Researcher: The target is a Kazal-like domain-containing protein from jawed vertebrates. Its site is an extended loop and neighbouring helical residues, and the binder is an antibody Fv, numbered sequentially along each chain.

Target: MKVTQSFLIAAIVAFIFTNMSKGININEETEQPACDKYILPGCARNYAPVCGTDGNTYSNECLMCLEIKQRKVNIRITKHAECNR

Starting design: VH: QVQLQQSGPRLVRPSQTLSLTCAISGDSVSSSYTFWSWIRQSPSRGLEWLGRTIPDEKWLNDYAVSVKSRITVNPDTSRNQFTLQLNSVTPEDTALYYCARTEIDREGFYVTGIRYWGQGTLVTVSS VL: QSALTQPASVSGSPGQSITISCTGTSSDVGNLDDANWYQQHPDKAPKVLLYEVSKRASGVSSRFSGSKSGNTASLTISGLQAEDQADYHCSSFSSSYGWVFGGGTKLTVL

Structure prediction before any mutation:
């Protein structure tokens, strides 16, 4: 049925969002960055990318932790790679 | 402009505490976007970073694993200096000790190079 | 041993160019994107030459240049002079280990 492709896409996005909000998505799709191991500000320049739940690629975990501390936001790791991979 | 002047004893007996002081002129130990380190140099190990203290709401410390159980780096804002204390020294702690200042770029992202070094203090640990 | 590997010594004649290498391991200091270079004359504190791979510190001659390829940073000294005889150290900052230094390279000018 092609009449409601927008509705199907919205339902898929809502299903994905709903499941990401539940503990099942947290266990499989996100992890907390280990921010307590870094002294901030001031990160190393190493490239070890992580993708955040905010949709941003961080060049390393330390930079994600810096964003969390500076903006007082919650960002979790969705994968240990650039978001576009 | 920024100068780091070291002081402290040059001979320490085994099992005692090595204590060194780094006096800062031309800057404040509390300056934002900086951190203050101790580094040592010996023929067998070369240059070795020991630890740092960093201005923050509650002054932060970060120590090399090799000395973490024995080291303390303390700021002294009233005297504009910072200190090294290394407990329970052995002859393997004989080295040339430097204090150093490192900057963090103004956007707060990256540590930059070590631009300011103290003059060095040769500390011998011997009976 | 060291996470950053340098040759123990290099030599060159006045007027020549020489290159000193610094190779990272597979640890978090391995990419050397922040590679720093220090010159140290006998009985003196290290003096920063280069930072962030290729940026010269204030007052440093353009005879000193830096580059990197993969996990290897290089310091090149062109127009070698007698006063260039010194020890040369590479370093990188690690969030896990703090400042990490290479073993140093003794440059002899013949």
């Amino acid at each position: 049925m092609k009449v409601t492709q927008s509705f199907l896409i919205a339902a898929i996005v809502a299903f994905i969002f709903t499941n990401m909000s539940k503990g099942i998505n947290i266990n499989e799709e996100t992890e907390q960055p280990a921010c307590d191991k870094y002294i901030l500000p001031g990160c190393a320049r190493n490239y070890a990318p992580v993708c955040g739940t905010d949709g941003n690629t961080y060049s390393n975990e330390c930079l994600m932790c810096l964003e969390i501390k500076q903006r007082k936001v919650n960002i979790r790791i969705t994968k240990h790679a650039e978001c576009n991979r | 402009q920024v100068q780091l002047q070291q002081s402290g004893p040059r001979l320490v007996r085994p099992s005692q505490t090595l204590s060194l002081t780094c006096a800062i002129s031309g800057d404040s130990v509390s300056s934002s976007y900086t951190f203050w380190s101790w580094i040592r140099q010996s023929p067998s190990r070369g240059l070795e970073w020991l630890g740092r203290t960093i201005p923050d709401e509650k002054w932060l410390n970060d120590y090399a694993v090799s000395v973490k159980s024995r080291i303390t780096v303390n700021p002294d804002t009233s005297r504009n200096q910072f200190t090294l204390q290394l407990n329970s020294v052995t002859p393997e702690d004989t080295a040339l000790y430097y204090c150093a200042r490192t900057e963090i770029d103004r956007e707060g992202f990256y540590v930059t190079g070590i631009r300011y070094w103290g003059q060095g203090t040769l500390v011998t640990v011997s009976s | 041993q060291s996470a950053l590997t340098q040759p123990a010594s290099v030599s060159g004649s006045p007027g020549q160019s020489i290159t000193i290498s610094c190779t990272g391991t597979s640890s978090d200091v391995g990419n050397l994107d922040d590679a720093n270079w220090y010159q140290q004359h006998p009985d003196k504190a290290p003096k920063v030459l280069l930072y962030e791979v290729s940026k010269r510190a204030s007052g440093v001659s353009s005879r000193f240049s830096g580059s990197k390829s993969g996990n290897t940073a290089s310091l090149t000294i062109s127009g070698l002079q007698a006063e260039d005889q010194a020890d040369y150290h590479c370093s990188s900052f690690s969030s896990s280990y703090g400042w990490v230094f290479g073993g140093g390279t003794k440059l002899t000018v013949l």

Modeller: The structures and binding effects here are all computed, so experiments might show something different.

Researcher: With isoleucine in place of VH Phe35, is binding tighter or looser?

Modeller: Tighter, as predicted, and this becomes the current lead. Neither side chain at this CDR-H1 position keeps in contact with the target. VL Asp33 gains a hydrogen bond to the backbone of target Tyr47, so the benefit may be indirect.

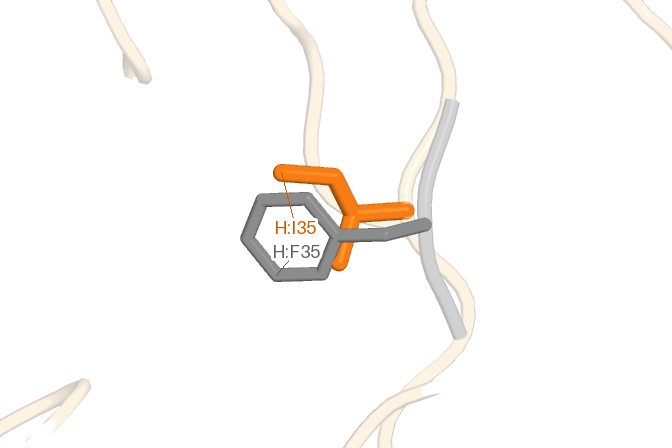
Isoleucine in place of VH Phe35, old side chain gray and new orange, with no target residue (blue in other close-ups) near enough to draw. Here and below, any dashes link polar atoms that lie close in one sampled model; only those that persist from model to model count as bonds in the text.

Researcher: What's the verdict on threonine in place of VH Gly108 with leucine in place of VH Tyr110?

Modeller: Unfavourable, with much weaker predicted binding. In CDR-H3, Tyr110 lies against target Cys43, Ala44, Arg45 and Leu63; leucine loses Ala44. Threonine grazes Leu63, where glycine has no lasting contact. Losing the broad ring may matter, but this round cannot separate the changes.

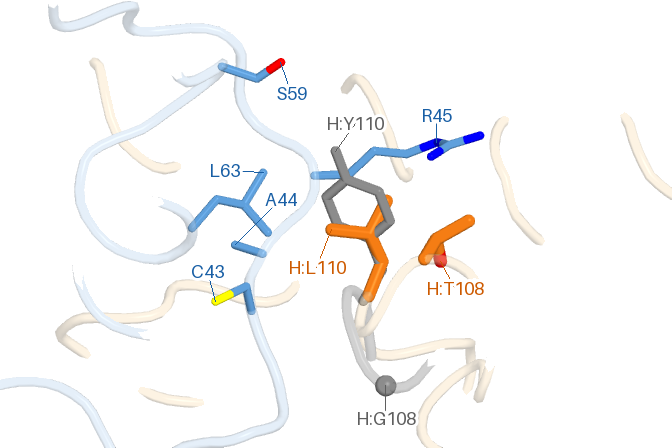
VH Thr108 and Leu110 with target Cys43, Ala44, Arg45 and Leu63.

Researcher: What happens with tyrosine in place of VH Asp105?

Modeller: Modelled binding decreases sharply. This CDR-H3 aspartate has no stable target contact, and tyrosine only brushes target Arg45. VL Ser95 gains contacts with target Ala44 and Cys62, but VH Tyr110 comes off target Cys43, suggesting that the added ring disturbs the binder's loop.

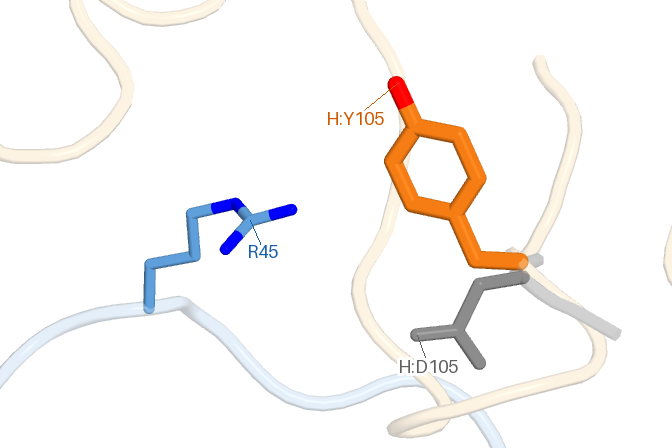
Tyrosine in place of VH Asp105, with target Arg45.

Researcher: Any penalty or bonus from tryptophan in place of VH Gly108 with tyrosine in place of VH Phe109?

Modeller: A predicted penalty. Tyrosine keeps phenylalanine's backbone hydrogen bond with target Cys43 and its packing against Leu66, while tryptophan just reaches target Leu63. These contacts don't explain the loss or assign it to either change.

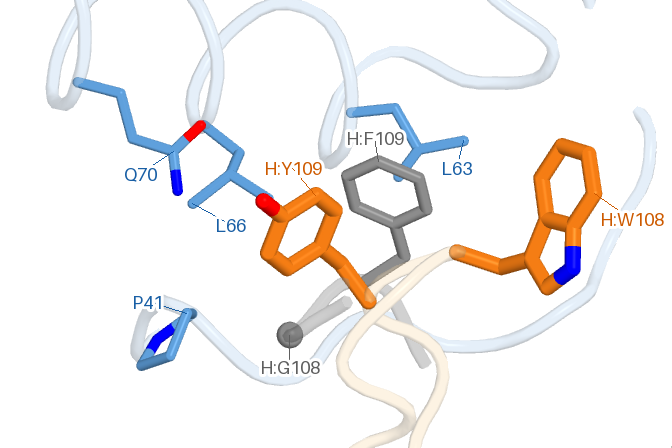
VH Trp108 and Tyr109 with target Pro41, Leu63, Leu66 and Gln70.

Researcher: Does phenylalanine in place of VH Tyr110 leave binding unchanged?

Modeller: No, computed binding goes far down. Only a hydroxyl is removed, yet the pose shifts: the residue trades its former packing for target Gly42 and a backbone hydrogen bond to Arg45. VH Trp49 and Arg52 gain contacts, but VH Asp56 loses its salt bridge to target Lys69, and VH Leu60 and Ile104 leave target Ile39 and Gly42 respectively. The hydroxyl may help seat the ring.

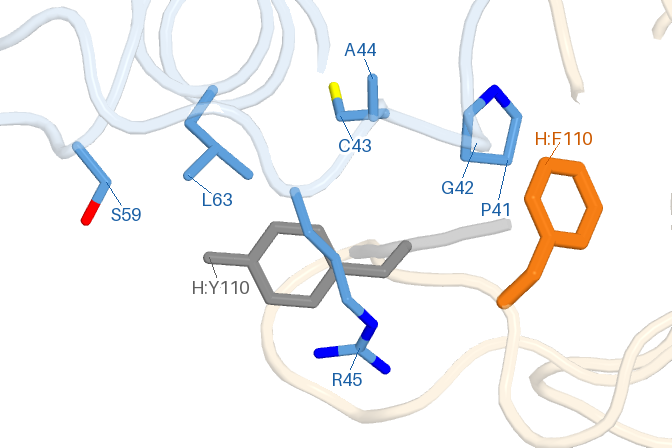
Phenylalanine in place of VH Tyr110, with target Pro41 through Arg45, Ser59 and Leu63.

Researcher: Is the variant with tryptophan in place of VH Arg52 tighter or looser than the current lead?

Modeller: Far looser, by prediction. This CDR-H2 arginine only skims target Ile39 in the current lead. The variant cannot be placed reliably, so crowding by the rigid indole is just a guess.

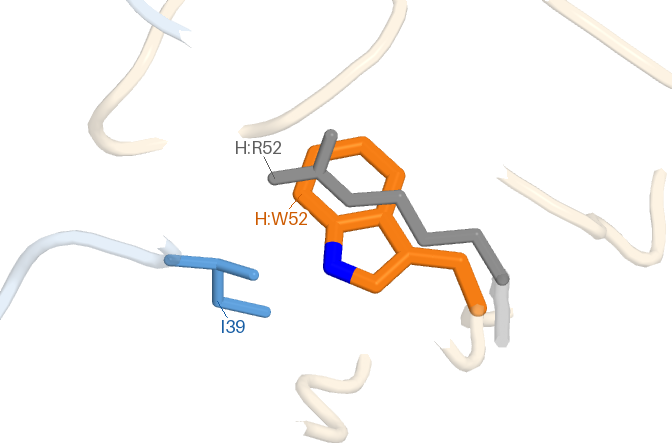
Tryptophan in place of VH Arg52, with target Ile39.

Researcher: What's the verdict on histidine in place of VH Ile104 with valine in place of VH Phe109?

Modeller: Unfavourable, with far weaker binding expected. In CDR-H3, Ile104 covers target Pro41 and Gly42, while Phe109 meets target Cys43 and Leu66. Either change could erode that nonpolar fit, but the variant's pose is too uncertain to tell.

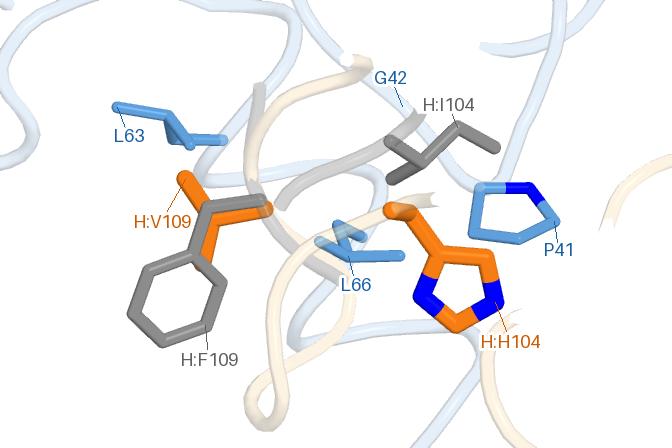
VH His104 and Val109 with target Pro41, Gly42, Leu63 and Leu66.

Researcher: What happens with tyrosine in place of VH Gly108?

Modeller: Predicted binding decreases. Tyrosine adds only a glancing touch on target Leu63, perhaps too little to repay fitting a ring into the loop.

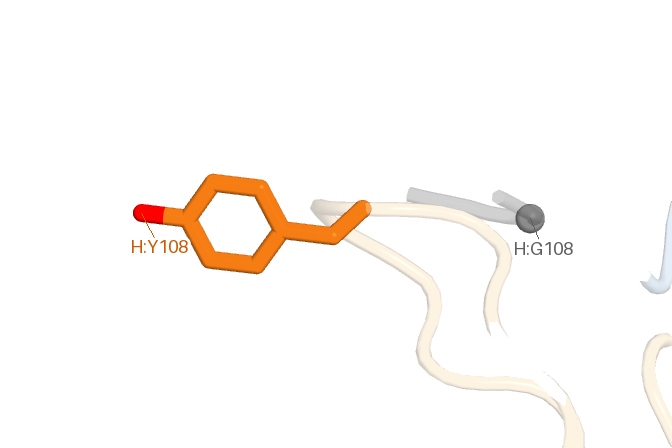
Tyrosine in place of VH Gly108, with the old binder overlaid on the new pose.

Researcher: Any penalty or bonus from tyrosine in place of VH Leu60 with tryptophan in place of VH Val111?

Modeller: A large computed penalty. Leu60, in CDR-H2, rests on target Ile39. Val111, in CDR-H3, sits against target Gly42 and pairs backbones with Cys43. Both replacements are bulkier and may not fit, though no trustworthy pose emerges to show it.

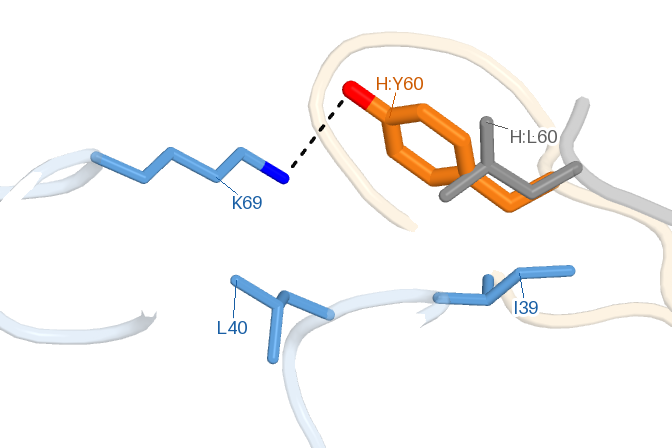
Tyrosine in place of VH Leu60, with target Ile39, Leu40 and Lys69.

Researcher: Does tyrosine in place of VH Ile104 leave binding unchanged?

Modeller: No, modelled binding goes down. Both residues lie against target Pro41 and Gly42, so the contacts leave the difference unexplained.

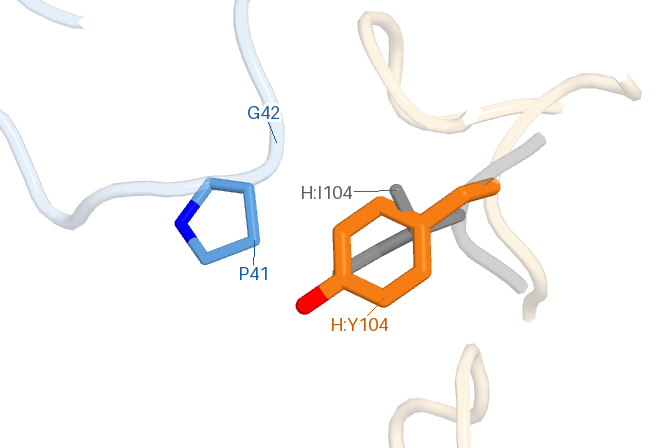
Tyrosine in place of VH Ile104, with target Pro41 and Gly42.

Researcher: Tighter or looser with phenylalanine in place of VH Gly108?

Modeller: Looser, in the prediction. Like tyrosine, it makes only marginal contact with target Leu63, which suggests that the trouble is the ring they share.

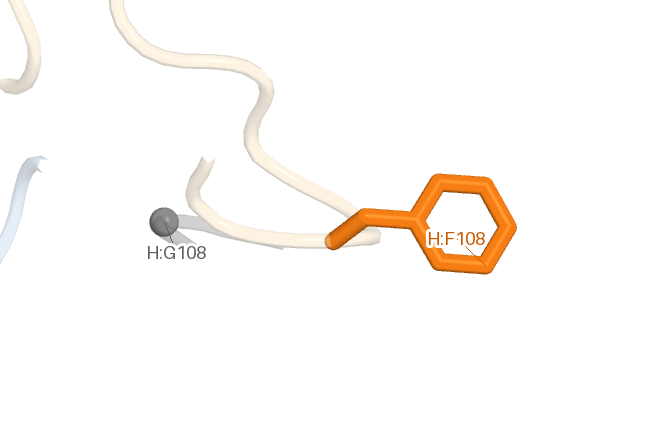
Phenylalanine in place of VH Gly108, with the old binder overlaid on the new pose.

Researcher: What's the verdict on threonine in place of VH Gly108 alone?

Modeller: Favourable: predicted binding improves, and Thr108 joins Ile35 in the current lead. Threonine also just grazes target Leu63, but VH Tyr33 now packs against target Pro41. A small, branched residue may steady the loop without a ring's bulk. This also points to VH Leu110 as the liability in the second round.

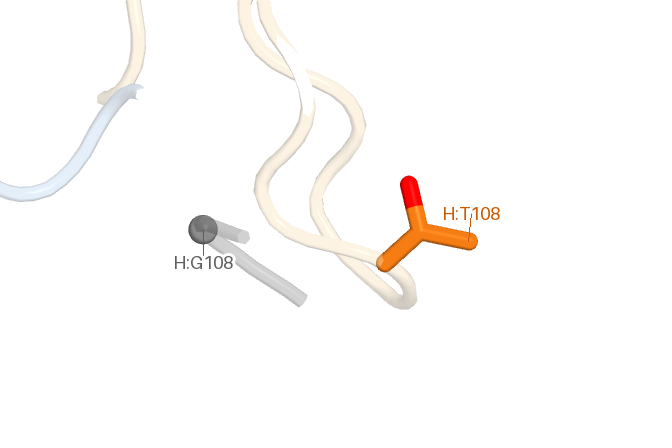
Threonine in place of VH Gly108, with the old binder overlaid on the new pose.

Researcher: What happens with aspartate in place of VL Glu52 and threonine in place of VL Ser94?

Modeller: Computed binding increases, and both enter the current lead. In CDR-L2, the shorter acid retains glutamate's packing and salt bridge with target Arg45. In CDR-L3, threonine brushes target Ala44, as serine does. The contacts don't account for the gain, and neither change can take sole credit.

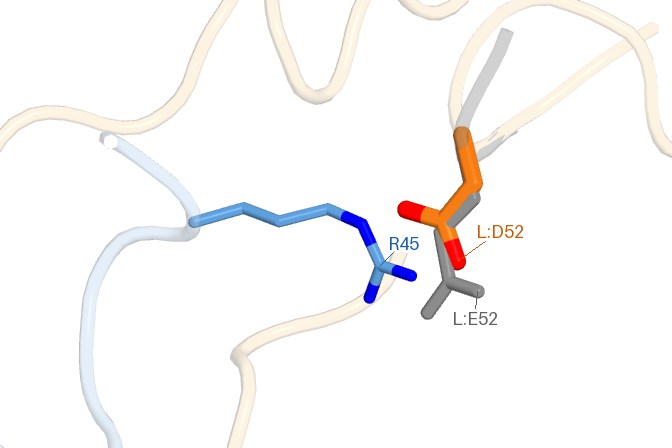
Aspartate in place of VL Glu52, with target Arg45.

Researcher: Any penalty or bonus from tryptophan in place of VH Tyr110?

Modeller: A large predicted penalty. Tryptophan meets the same target residues, and VL Asp33 even gains a backbone hydrogen bond to target Arg45, so the contacts offer no explanation. Taken with leucine and phenylalanine, it suggests that both tyrosine's shape and its hydroxyl matter.

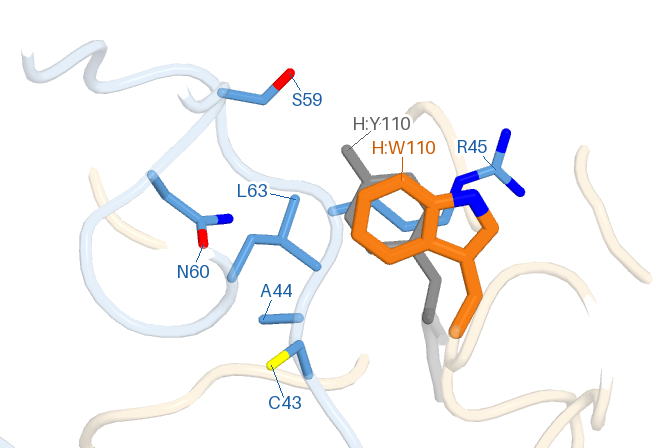
Tryptophan in place of VH Tyr110, with target Cys43, Ala44, Arg45 and Leu63.

Researcher: Does threonine in place of VH Val111 leave binding unchanged?

Modeller: No, modelled binding drops steeply. The backbone bond with target Cys43 survives, but the packing against Gly42 goes. Threonine is about valine's size with a hydroxyl for a methyl, so this spot probably prefers a nonpolar surface.

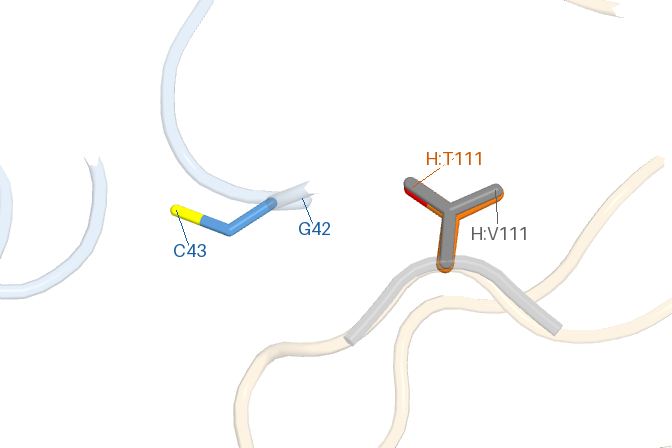
Threonine in place of VH Val111, with target Gly42 and Cys43.

Researcher: Tighter or looser with lysine in place of VH Leu60 plus threonine in place of VH Val111?

Modeller: Predicted to be far looser than the current lead. Lysine still rests on target Ile39 but brings its positive charge near target Lys69. Threonine keeps the bond with target Cys43 and swaps packing against Gly42 for a hydrogen bond to its backbone, while VH Tyr33 loses target Pro41. Repulsion may contribute, but threonine alone already costs a great deal.

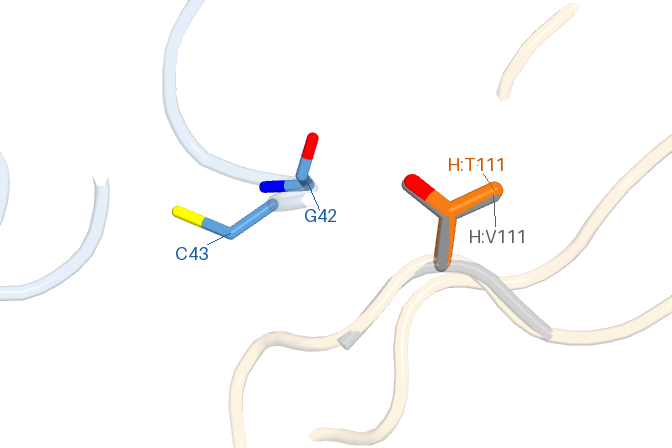
Threonine in place of VH Val111, beside target Gly42 and Cys43.

Researcher: Which design ranks highest overall?

Modeller: The one with VH Ile35 and Thr108 and VL Asp52 and Thr94. Its predicted binding is far better than the starting design's, and its interface is modelled with confidence.

Its sequence: VH: QVQLQQSGPRLVRPSQTLSLTCAISGDSVSSSYTIWSWIRQSPSRGLEWLGRTIPDEKWLNDYAVSVKSRITVNPDTSRNQFTLQLNSVTPEDTALYYCARTEIDRETFYVTGIRYWGQGTLVTVSS VL: QSALTQPASVSGSPGQSITISCTGTSSDVGNLDDANWYQQHPDKAPKVLLYDVSKRASGVSSRFSGSKSGNTASLTISGLQAEDQADYHCSSFTSSYGWVFGGGTKLTVL

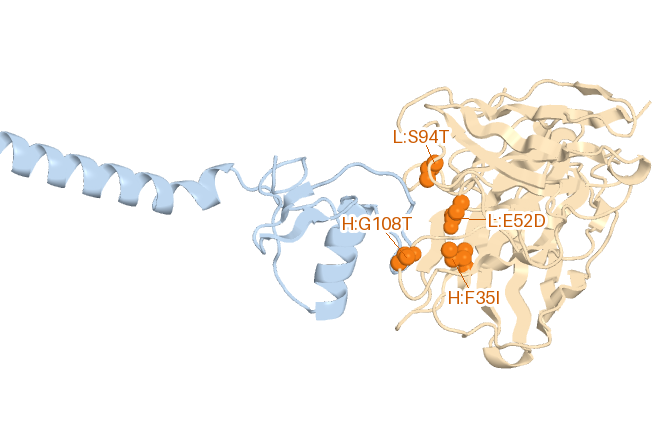
The final complex, target pale blue and binder pale orange, with side chains that differ from the start as orange spheres.

Researcher: So what does this target want from a binder?

Modeller: The predictions favour a CDR-H3 that pairs backbones with target Cys43 through VH Phe109 and Val111, with the phenyl ring against target Leu66. They prefer compact, nonpolar VH Ile104 and Val111 over target Pro41 and Gly42, tyrosine specifically at VH 110, and threonine at VH 108.

Around that core, they favour VH Arg52, Ile54, Leu60 and Asp62 surrounding target Ile39, and acids facing the target's positive charges: VH Asp56 for Lys69 and VL Asp52 for Arg45. Away from direct contact, isoleucine is preferred to phenylalanine at VH 35.

They argue against aromatic replacements at VH 52, 104, 105 and 108, a polar side chain at VH 111 and, less certainly, positive charge near target Lys69.